User: What is the target, and where does this 67-residue minibinder sit on it?

Target: MDILNELGVDENRLTEIVKIHDESIRWMYENKKEIQELYAGKFIAIYNNEVIANHVNKTILFNKLKEKYSPQEVEEIFIDFINPKGYILIL

Starting binder: MKEFNFNFYGDEEFLKEFELSVKEALKKGASREVLKRIYKEFFDEAPGNARIQKQAYDIFVELIKKQ

Predicted complex (target, then binder):
């Protein structure tokens, strides 16, 4: 079956990126009070344990990241929406 | 520690929509190009979340193998 090969997915790289994003998630959770206070209602981008950008519109945020960072760096950036205060019931 | 699945965005709904789209396309006998386009469009909608992308890849692989 060659369709899977034609997708061009590097499974090892994808697994590596998952680990990088998991660290960003861990860091975000450790700092959730500050992040919630600063970025409620916005998308944020996290790279190397730092919020490097934010925007209310995910597409605009992503396009700005692509202008500033290499493709490899963009893959490693974690993007998430920060719920307004009171919407943390998903954990 | 394995935190499974409580994600931030309704990622579960995105993955369900993706799975249904692939299943429907396969049922209709979609071409390789249509299947690849469905996959690529999903990745374009999940930038910055490799966990969702990996789950989508695994779903796609499973469905293709069931052919």

Reply: The target is a DUF5678 domain-containing protein from a Candidatus Lokiarchaeota archaeon. The binder's second and third helices cover a hydrophobic stretch including target I3, L4, L7, V9, L14, I17 and V18. The loop between them reaches target K58, F62 and the strand residue I79. All structures and binding changes here come from computational prediction, not measurement.

User: With the starting binder as the template, could Y57->E cost it some grip?

Reply: Yes, the predicted grip loosens, so the template stays. In helix 3, tyrosine rests against target V9 and E11 and hydrogen-bonds to E11. Glutamate touches target L4 instead and puts a negative charge near E11, probably replacing attraction with repulsion.

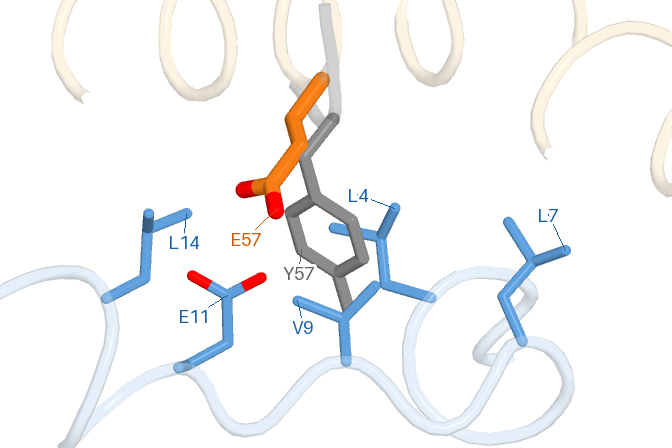
Y57->E, with the old side chain gray, the new one orange, and target L4, L7, V9, E11 and L14 blue. Dashes in these pictures mark polar contacts in a single prediction; the text counts only contacts that most of the models share.

User: Is G48->P predicted to strengthen or weaken binding?

Reply: It is predicted to weaken it. This loop glycine makes a backbone hydrogen bond with target I79, whereas proline holds no lasting contact. Proline lacks an amide hydrogen and restricts backbone shape, and either could spoil that pairing.

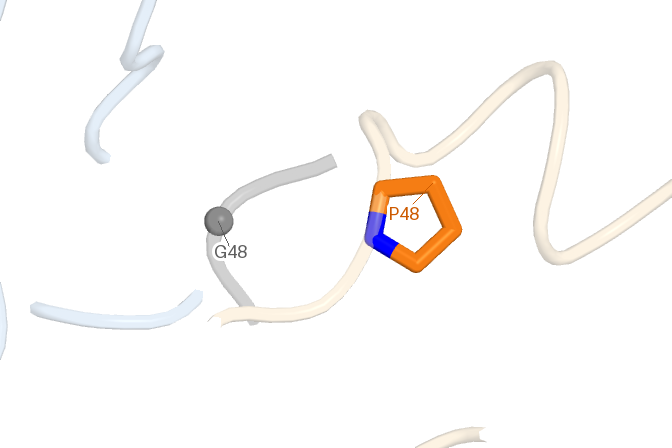
G48->P, with the old binder overlaid on the new pose.

User: Does A50->V raise, lower or preserve binding?

Reply: It lowers predicted binding sharply. Alanine in helix 3 nestles against target I17, V18 and H21, with its backbone hydrogen-bonded to H21. The mutant cannot be placed reliably, suggesting too little room for a branched side chain.

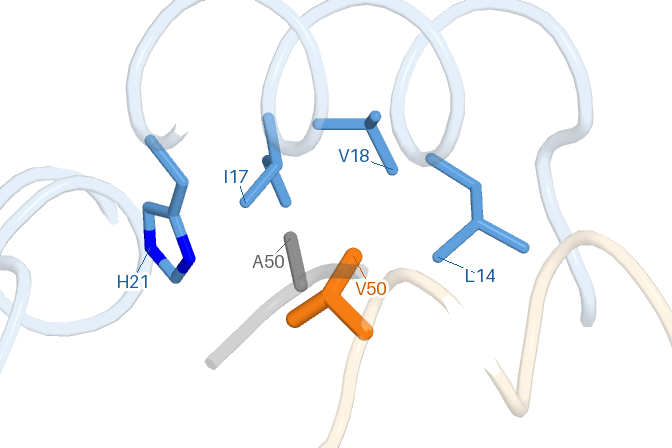
A50->V beside target L14, I17, V18 and H21.

User: Is N49->Q likely to harm binding?

Reply: No, it is predicted to help, and this mutant becomes the template. The loop asparagine only grazes target H21, while glutamine, one carbon longer, reaches the backbone of target I79 and hydrogen-bonds to it. Binder G48 also gains a hydrogen bond to H21, so the loop seems better anchored.

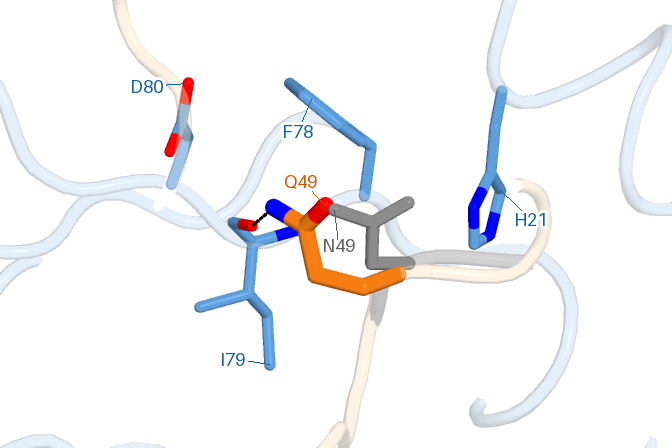
N49->Q beside target H21, F78, I79 and D80.

User: Could F8->M loosen the binder's hold?

Reply: No, the modelled hold stays about as before, and F8 is retained. Neither side chain at this loop position keeps a stable contact with the target.

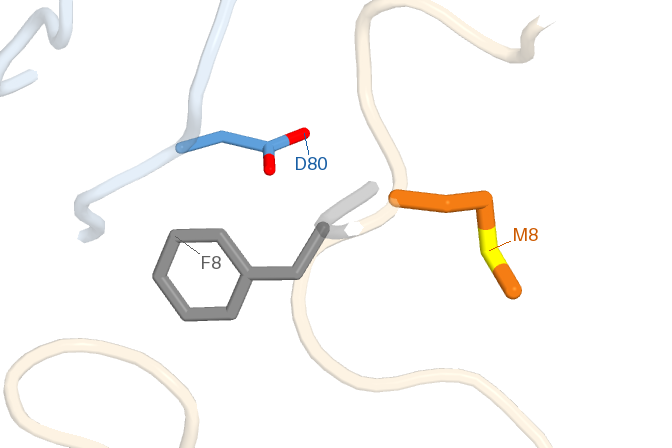
F8->M near target D80, with the old binder overlaid on the new pose.

User: Should A50->E strengthen or weaken binding?

Reply: It is predicted to weaken it greatly. Alanine's fit against target I17, V18 and H21 gives way to an uncertain binding position. Glutamate is probably too large, and burying its charge may add to the cost.

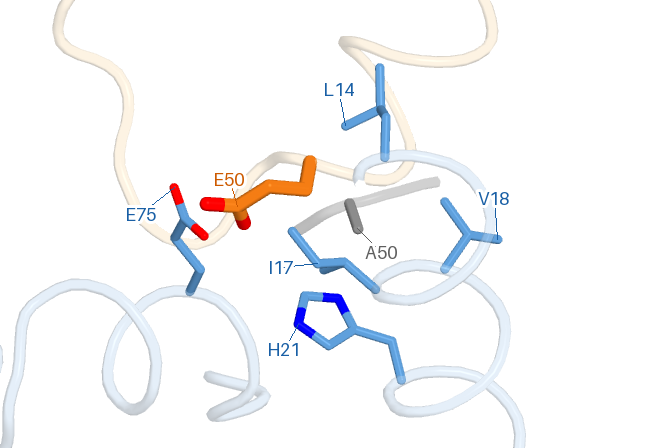
A50->E beside target L14, I17, V18, H21 and E75.

User: Does L35->M raise, lower or preserve affinity?

Reply: It roughly preserves computed affinity, and the template keeps leucine. Both residues lean on target I3 from helix 2, so either hydrophobic side chain appears adequate.

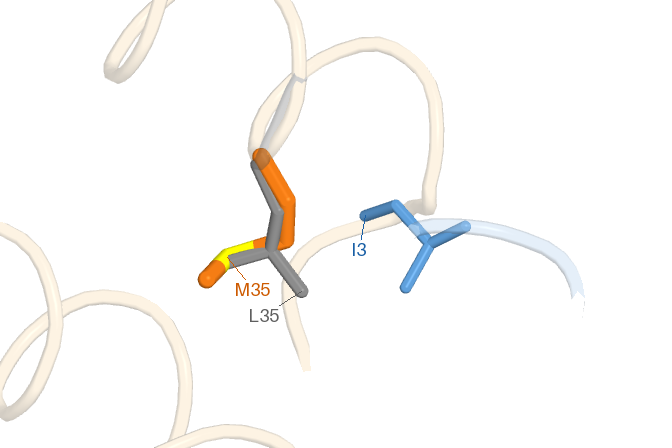
L35->M beside target I3.

User: Is Y39->K likely to be harmful?

Reply: Yes, predicted binding suffers. The helix 2 tyrosine covers target L7 and V9, but lysine only brushes L7, and binder K36 loses its salt bridge to target E6. A flexible, charged side chain seems a poor substitute for a ring on this hydrophobic patch.

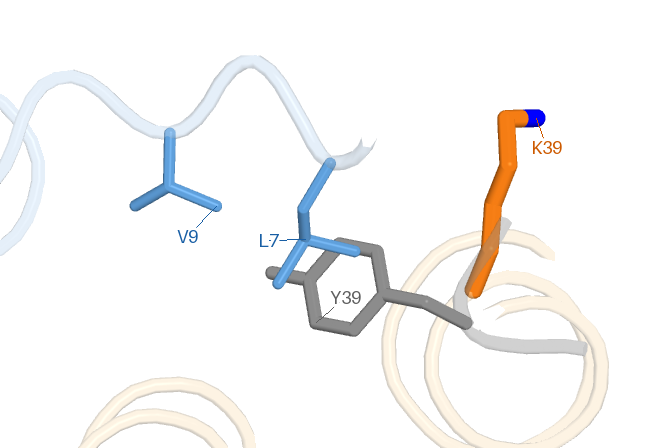
Y39->K beside target L7 and V9.

User: Could P47->A cost the binder some grip?

Reply: No, the predicted grip tightens, and the mutation joins N49->Q in the template. The loop proline lies against target K58 and F62. Alanine keeps the F62 contact and makes a backbone hydrogen bond to K58, perhaps because the loop can adjust without the ring. Binder Y57 also regains a hydrogen bond to target E11.

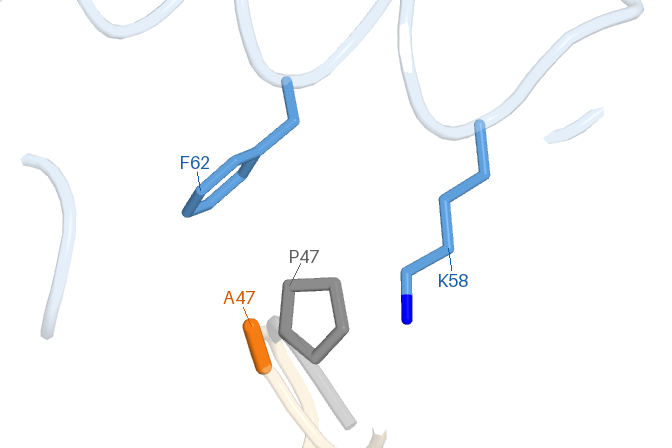
P47->A beside target K58 and F62.

User: Is E45->L expected to strengthen or weaken binding?

Reply: Neither; predicted binding is about the same, so E45 stays. This helix 2 position hydrogen-bonds to target K58 through its backbone, which leucine does too.

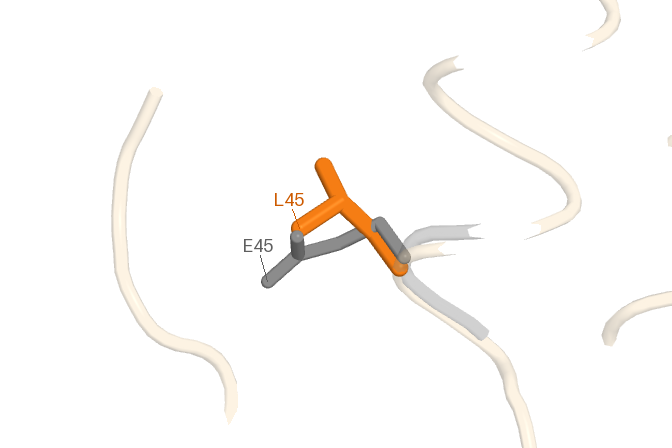
A close-up of E45->L.

User: Will A50->Y raise, lower or preserve binding?

Reply: It lowers modelled binding by a wide margin. Tyrosine touches target L14, I17, H21 and E75, but gives up alanine's V18 contact and hydrogen bond to H21. The binder shifts, and its F6 leaves target M28 and Y29. The ring apparently fits only by displacing the binder.

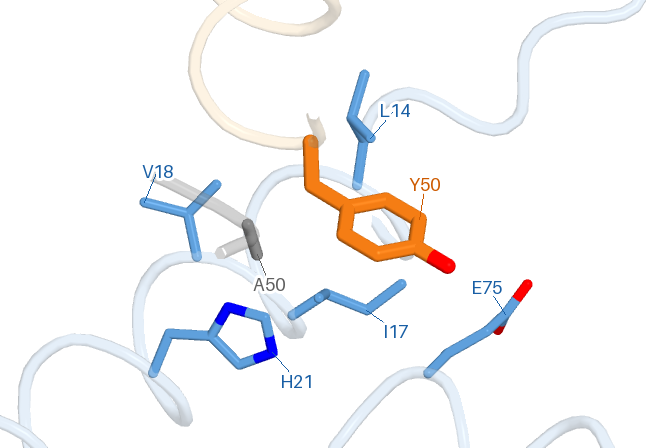
A50->Y beside target L14, I17, V18, H21 and E75.

User: Is F4->W likely to hurt binding?

Reply: No, it is predicted to be neutral, and it is not carried forward. The loop phenylalanine contacts target Y29 and K32, while tryptophan meets target Y87 and L89, seemingly an even trade.

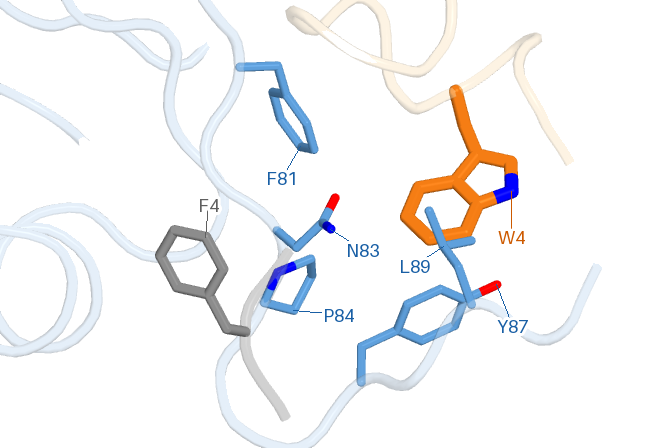
F4->W near target F81, N83, P84, Y87 and L89, with the old binder overlaid on the new pose.

User: Could K54->I loosen the grip?

Reply: Yes, the computed grip loosens. From helix 3, lysine lies along target L14 and V18, but isoleucine reaches only L14. Lysine's long carbon chain may cover this surface better than a shorter, branched one.

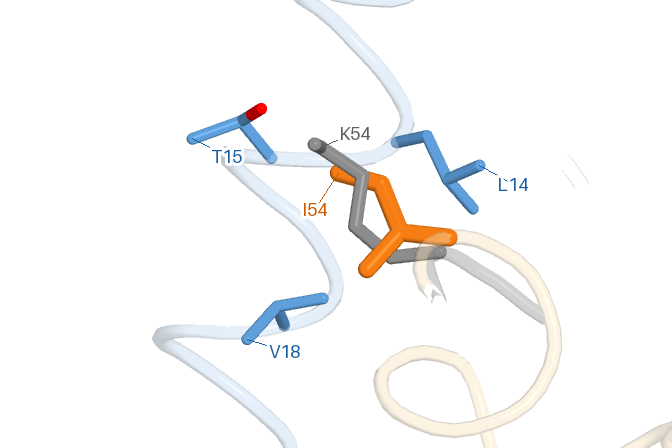
K54->I beside target L14, T15 and V18.

User: Would Q53->L make binding stronger or weaker?

Reply: Weaker, according to the prediction. Both residues in this helix 3 position only skim target L14, so the contacts do not explain the loss.

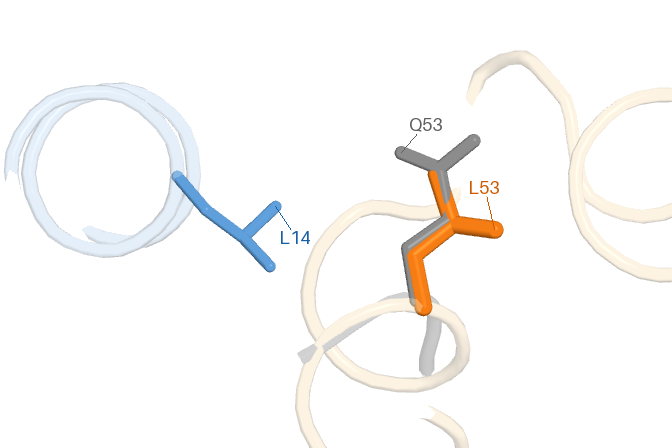
Q53->L beside target L14.

User: Does Q49->R raise, lower or preserve binding?

Reply: It leaves predicted binding about level, and glutamine stays. Both residues rest on target F78. Arginine replaces hydrogen bonds to target I79 and D80 with a salt bridge to D80, which plausibly compensates.

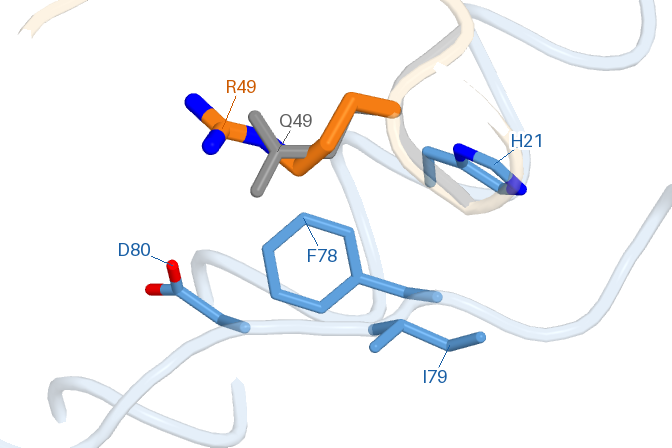
Q49->R beside target H21, F78, I79 and D80.

User: Is F8->H likely to damage binding?

Reply: No, the expected effect is neutral, leaving the template unchanged. Phenylalanine scarcely reaches target D80, while histidine settles against target F43 and F81. Those added contacts bring no evident benefit.

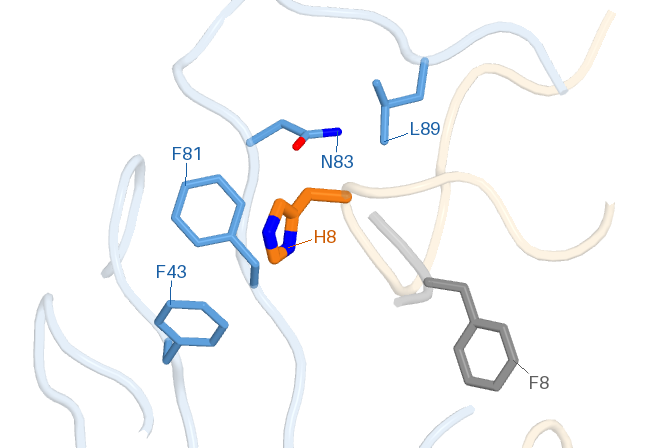
F8->H near target F43, F81, N83 and L89, with the old binder overlaid on the new pose.

User: Could Y39->F cost the binder some of its hold?

Reply: No, the predicted hold tightens, making this mutant the template. Phenylalanine keeps tyrosine's contacts with target L7 and V9, and binder F43 now meets V9 too, although binder Y57 loses its hydrogen bond to target E11. Together with the lysine result, this suggests that the patch prefers a ring without a polar group.

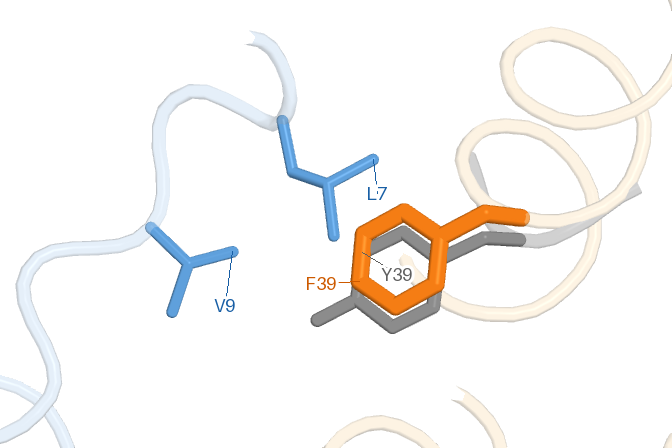
Y39->F beside target L7 and V9.

User: Which design is best overall?

Reply: The one carrying Y39->F/P47->A/N49->Q. It is predicted to bind far better than the starting binder, with a confidently modelled interface.

Final binder: MKEFNFNFYGDEEFLKEFELSVKEALKKGASREVLKRIFKEFFDEAAGQARIQKQAYDIFVELIKKQ

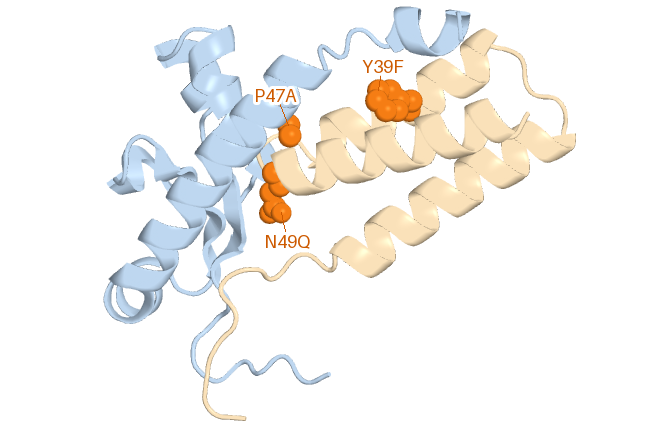
The final complex, with the target pale blue, the binder pale orange and the side chains changed by Y39->F/P47->A/N49->Q as orange spheres.

User: What does this target want from a binder?

Reply: The predictions favor hydrophobic cover for target I3, L4, L7 and V9, supplied by binder L35, F39, F43, Y57, F60, V61 and I64. Phenylalanine is the best residue tried at binder position 39, while leucine and methionine both serve at 35. Along helix 3, the predictions favor a small alanine at 50, against target I17, V18 and H21, and a long lysine at 54, over target L14.

In the binder's connecting loop, they favor alanine over proline at 47, glycine at 48 for backbone pairing with target I79, and glutamine or arginine at 49 to reach target F78 and D80. The substitutions tried at binder positions 4, 8 and 45 matter little.

Above all, the predictions argue against enlarging binder A50. They also disfavor lysine at 39, proline at 48, leucine at 53, isoleucine at 54, and glutamate at 57 beside target E11.